# Interface mutations in an antibody Fv against a SnoaL-like protein

## The starting design

The starting design was an antibody Fv modelled against a SnoaL-like domain-containing protein from Hyphomicrobiales, with loops from both chains gathered around a target helix and its neighbouring loops and strands.

Target sequence: MPGLDIREIVRAANDRWNAAFNSGDAAAVAALYTSDGTVLPPDHAVVKGTAAIADFWAGFISAGVKDHDIELLDAQDGGDMAYSSGKWWATGLGEDGKALRFEGTIVTIFRRQPDGSWKTCLHTWN

Starting design: VH: EVQLVQSGAEVKKPGESLKISCKGSGYTFTKYFIGWVRQMPGKGLEWMGDISPKSGVTYYSEKFKVQVTISADKSISTAYLQWSSLKASDTAMYYCARNGRLSGSRDDYWGQGTLVTVSS VL: DIVMTQTPLSLSVTPGQPASISCRSSQSLVPIWGFNTLHWYLQKPGQSPQLLIYEISKRYEGVPDRFSGSGSGTDFTLKISRVEAEDVGVYYCMQHTLFSGTFGQGTKVEIK

All structures and binding outcomes here are in silico predictions, reflecting a model's assessment of the interface rather than measurement. Numbering is sequential along each chain, and binder residues carry the prefix VH or VL.

In CDR-L1, VL W33 lay among target F21, W57, F60, V65, H68, W88 and F102, a largely aromatic cluster. VL I32 and VL F35 also met target F60, VL V30 rested on target P42, and VL L98 of CDR-L3 covered target F56. On the heavy-chain side, VH F33 and VH S55 engaged target S62, while VH R101 and VH L102 lay against target A63. VH R106 formed a salt bridge with target E95, close to the like-charged VH D108.

## VL V30M

Predicted binding was essentially unchanged by VL V30M, and the starting design remained the current lead. The longer methionine lay against target H44 instead of P42, while contacts with target W125, H68 and F56 lapsed elsewhere. This loop apparently accommodated either nonpolar side chain.

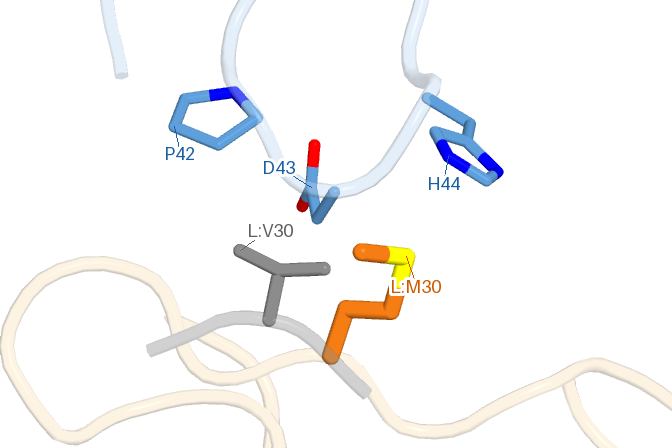
VL V30M beside target P42, D43 and H44, with the old side chain gray, the new one orange and target residues blue. Dashes in these pictures mark polar contacts in a single prediction; the text counts only contacts that most of the models share.

## VH R106F

The CDR-H3 mutant VH R106F came out level in the prediction and was not retained. Phenylalanine gave up the salt bridge to target E95 and found no stable partner. The pose shifted, bringing VH F33 and VH S55 onto target D55, which may have offset the loss.

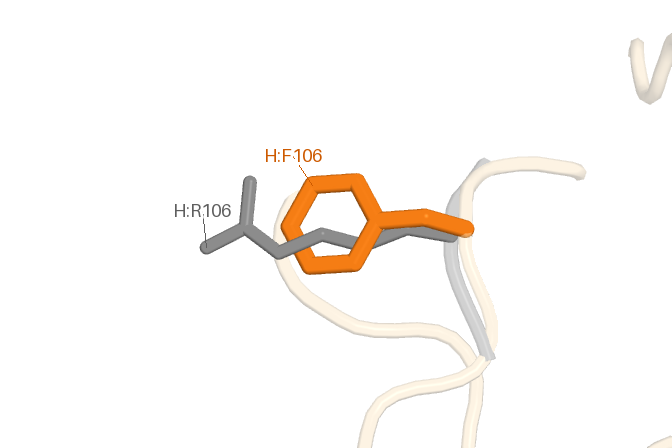
VH R106F, with the old binder laid onto the new pose and no target residue near enough to draw.

## VH R98H

VH R98H was predicted to weaken binding greatly and was set aside. The arginine, at the base of CDR-H3, had only grazed target E95, and the mutant could not be placed reliably. So marginal a contact does not explain the loss; the arginine may instead have supported the loop's shape.

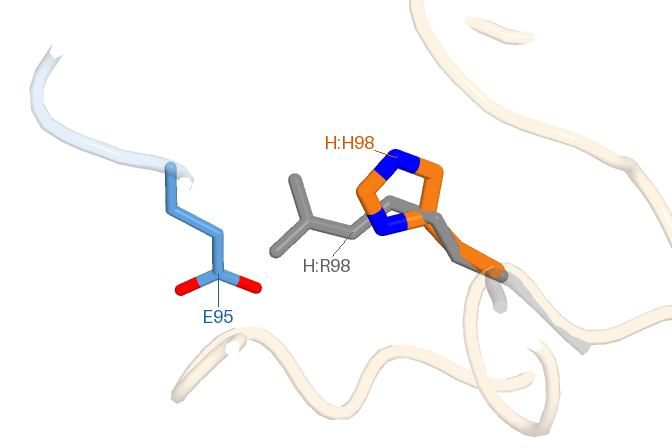
VH R98H laid onto the earlier pose, near target E95.

## VH R101T/S103N

Predicted binding was much weaker with VH R101T/S103N, and neither mutation was kept. In CDR-H3, VH R101 had rested on target A63 and VH S103 had brushed target E95. The mutant had no dependable pose. Threonine may have been too short to reach the helix, but the two effects could not be separated.

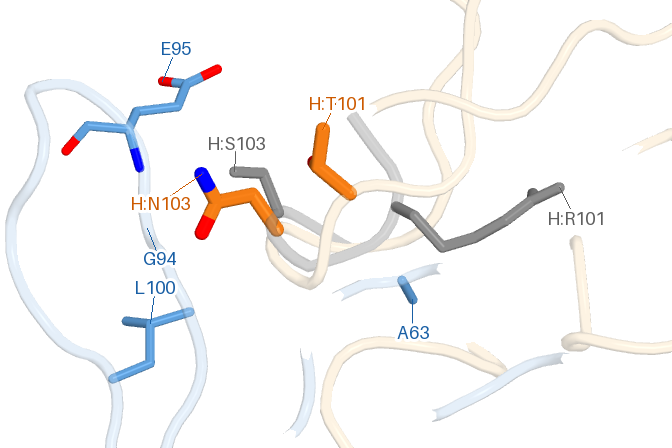
VH R101T/S103N with target A63, G94, E95 and L100.

## VH S55A/VL F99V

VH S55A/VL F99V came out behind in the prediction and was dropped. Alanine removed the CDR-H2 hydroxyl that had hydrogen-bonded to target S62, while valine shrank a CDR-L3 residue with no persistent target contact. The binding geometry became uncertain, and either mutation could have been responsible.

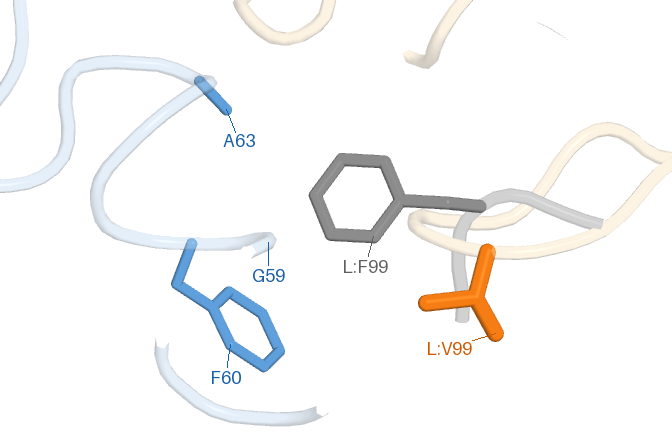
VL F99V laid onto the earlier pose, with target G59, F60 and A63.

## VH S52R/VL L98A

The prediction put VH S52R/VL L98A far behind the current lead, which stood. VH S52 had lightly touched target S62, and VL L98 had covered target F56. Arginine may have crowded the helix, or alanine left the aromatic ring exposed, but no trustworthy pose emerged to distinguish these possibilities.

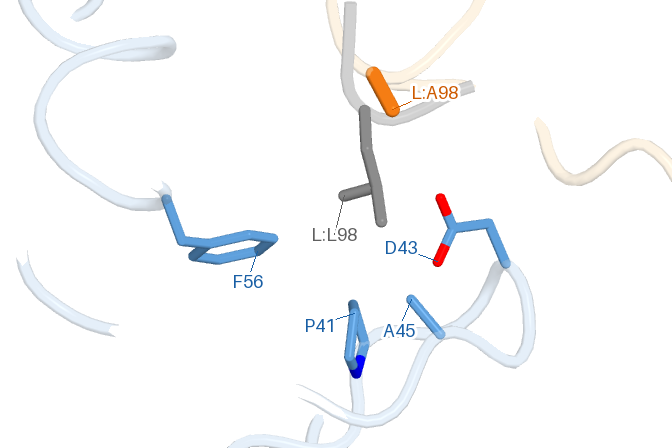
VL L98A laid onto the earlier pose, with target P41, D43, A45 and F56.

## VL Q27T

VL Q27T made no appreciable difference to predicted binding and was not adopted. This CDR-L1 glutamine had only skimmed target H44, and the shorter threonine made no lasting contact, consistent with a peripheral position.

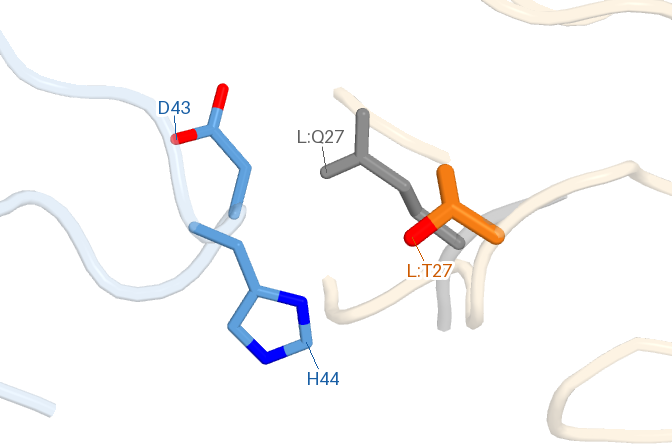
VL Q27T near target D43 and H44.

## VL G34T

VL G34T was predicted to weaken binding and was discarded. The glycine, between two aromatic residues of CDR-L1, had scarcely reached target F102, and the mutant's placement was unresolved. Glycine permits backbone angles that a β-branched threonine disfavors, so the mutation may have distorted the loop.

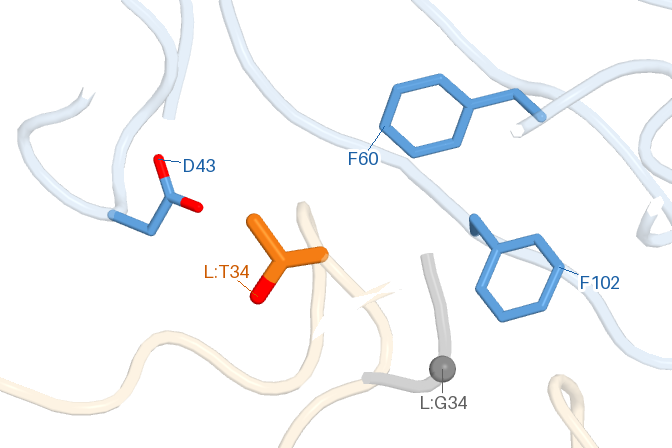
VL G34T laid onto the earlier pose, with target D43, F60 and F102.

## VL V30G

With VL V30G, predicted binding was much weaker, so valine stayed. Glycine removed the side chain that had rested on target P42, and no reliable pose remained. Since methionine had been tolerated, the position seemed to need some bulk, either to meet the target or to restrain CDR-L1.

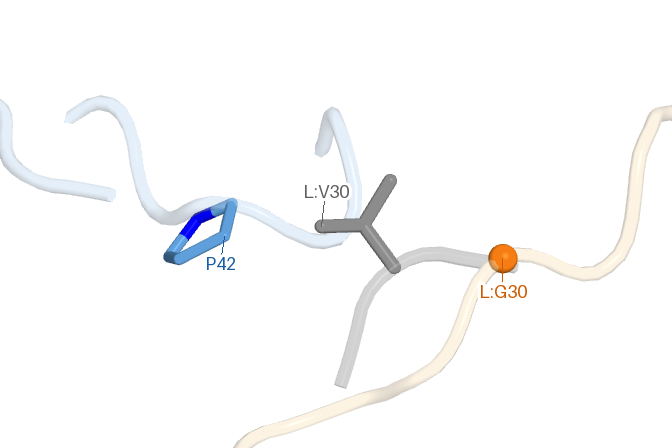
VL V30G beside target P42.

## VL Q27S

VL Q27S left predicted binding about where it was, and the current lead was unchanged. Serine lost the glancing contact with target H44, while VL I32 and VL W33 parted from target W125 and H68, respectively. As with threonine, the result suggested that the glutamine contributed little.

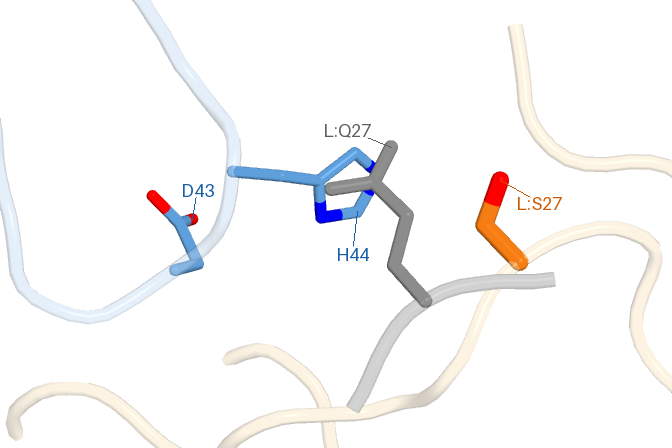
VL Q27S near target D43 and H44.

## VL L98G

VL L98G came out far behind in the prediction and was rejected. Without the leucine that had covered target F56, the Fv could not be positioned with confidence. This single mutation showed that the position mattered in itself, probably through hydrophobic packing, although glycine could also have loosened CDR-L3.

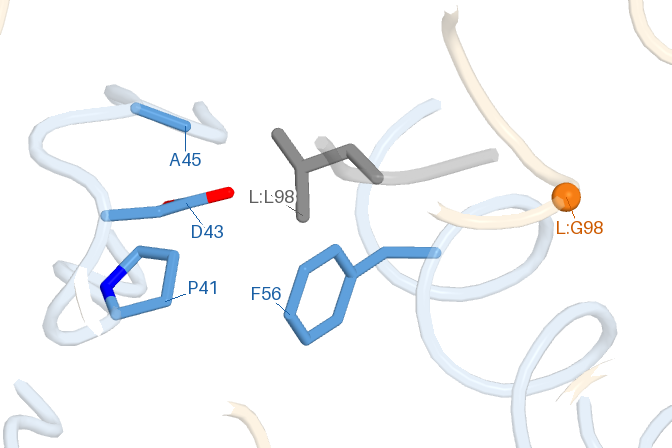
VL L98G laid onto the earlier pose, with target P41, D43, A45 and F56.

## VL W33E/F35N

VL W33E/F35N was predicted to weaken binding sharply and was not carried forward. Tryptophan had occupied the target's aromatic cluster, and phenylalanine had lain on target F60; their replacements yielded no settled pose. Burying a carboxylate and an amide against this nonpolar surface would probably cost hydration with little in return.

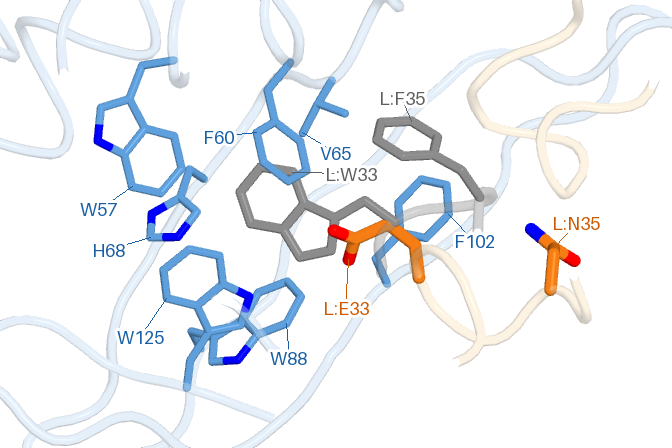
VL W33E/F35N with target W57, F60, V65, H68, W88, F102 and W125.

## VH S55Y/VL L98N

Predicted binding was far weaker for VH S55Y/VL L98N, which was also set aside. It replaced the serine bonded to target S62 and the leucine on target F56, leaving the pose uncertain. Given VL L98G, losing the leucine was a plausible cause, while the tyrosine's own effect remained unknown.

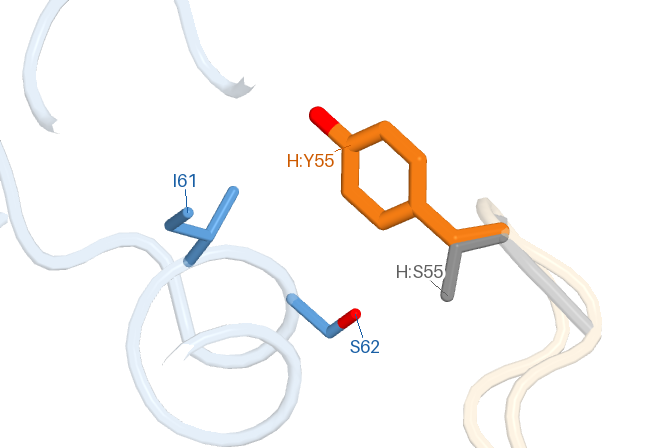
VH S55Y laid onto the earlier pose, beside target I61 and S62.

## VL W33L/F99L

VL W33L/F99L came out ahead in the prediction and became the current lead. VL L33 kept only target F60 and F102 among the tryptophan's partners, while VL L99 lightly touched target A45 and F56, where phenylalanine had made no steady contact. VL F35 moved from target F60 to F102, VH V57 gained target A58, and VH L102 gained target L100. VL I32 lost target F60 and W125.

The smaller, still hydrophobic side chains may have let the Fv seat more comfortably, although neither mutation could be credited alone.

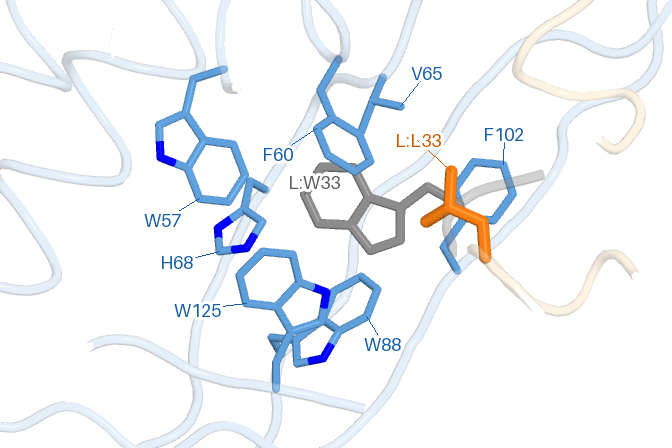
VL W33L with target W57, F60, V65, H68, W88, F102 and W125.

## VH R101L

Added to that lead, VH R101L was predicted to strengthen binding and was carried forward. Leucine kept the arginine's contact with target A63 and also reached target F60, suggesting that this nonpolar helix face preferred a hydrocarbon to a charged group.

Nearby, VH F33 moved from target S62 to G59, and VH K54 met target S62. VH S55 lost its hydrogen bond to that serine, and VH V57 left target A58.

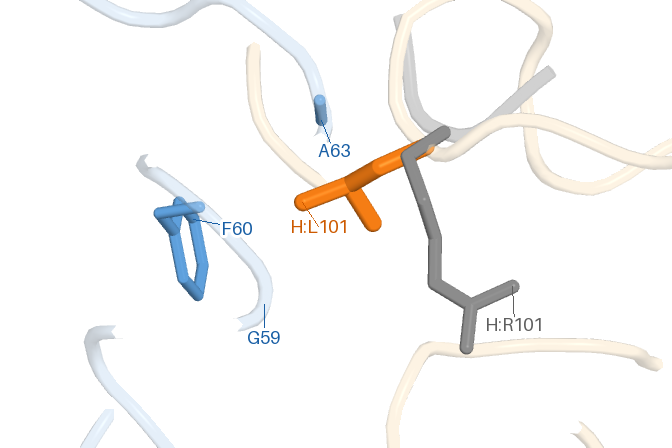
VH R101L with target G59, F60 and A63.

## VH S55M

Predicted binding was stronger with VH S55M, which became the current lead. The serine had by then only grazed target A58 and S62, whereas methionine packed against both and against target I61. VH F33 regained target S62, and VL I32 regained target F60. With the hydrogen bond already gone, a long, flexible side chain probably added nonpolar contact at little cost.

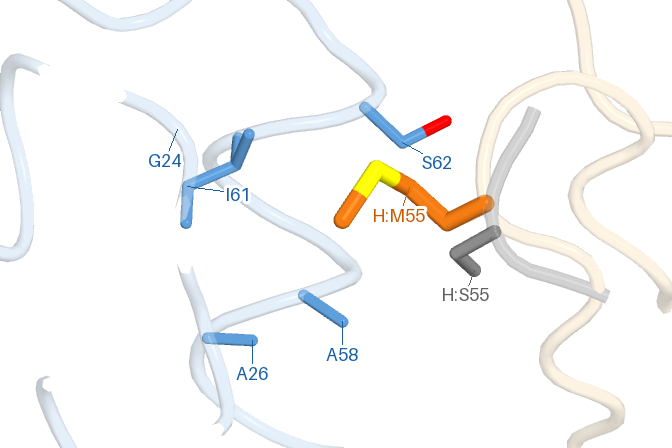
VH S55M with target G24, A26, A58, I61 and S62.

## The resulting design and the target's preferences

The best design combined VL W33L/F99L with VH S55M/R101L, and its predicted binding was far stronger than that of the start, with a confidently modelled interface.

Final design: VH: EVQLVQSGAEVKKPGESLKISCKGSGYTFTKYFIGWVRQMPGKGLEWMGDISPKMGVTYYSEKFKVQVTISADKSISTAYLQWSSLKASDTAMYYCARNGLLSGSRDDYWGQGTLVTVSS VL: DIVMTQTPLSLSVTPGQPASISCRSSQSLVPILGFNTLHWYLQKPGQSPQLLIYEISKRYEGVPDRFSGSGSGTDFTLKISRVEAEDVGVYYCMQHTLLSGTFGQGTKVEIK

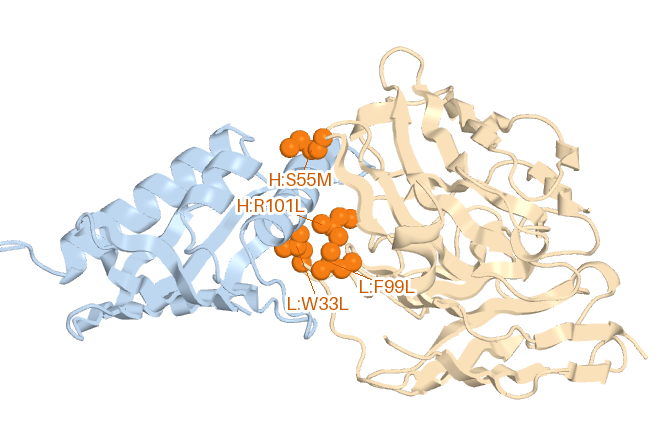
The final complex, with the target pale blue, the binder pale orange and side chains that differ from the start as orange spheres.

The predictions favored hydrophobic coverage of the target helix from F56 to A63, together with target F102. Leucine suited VL 33 against target F60 and F102, VL 98 and VL 99 against target F56, and VH 101 and VH 102 against target A63. Methionine at VH 55 extended this coverage to target A58 and I61. Polar contacts completed the interface: VH S52 bonded to target S62, VH Y59 to the backbone of target D55 and G59, and VH S103 and VH R106 to target E95, although that salt bridge had been dispensable in the starting design.

The predictions disfavored glycine at VL 30 or VL 98, threonine at VL 34, histidine at VH 98, and polar replacements made together at VL 33 and VL 35. Overall, they favored well-fitted aliphatic side chains on the target's nonpolar surface, with the residues likely to shape the binder's loops left intact.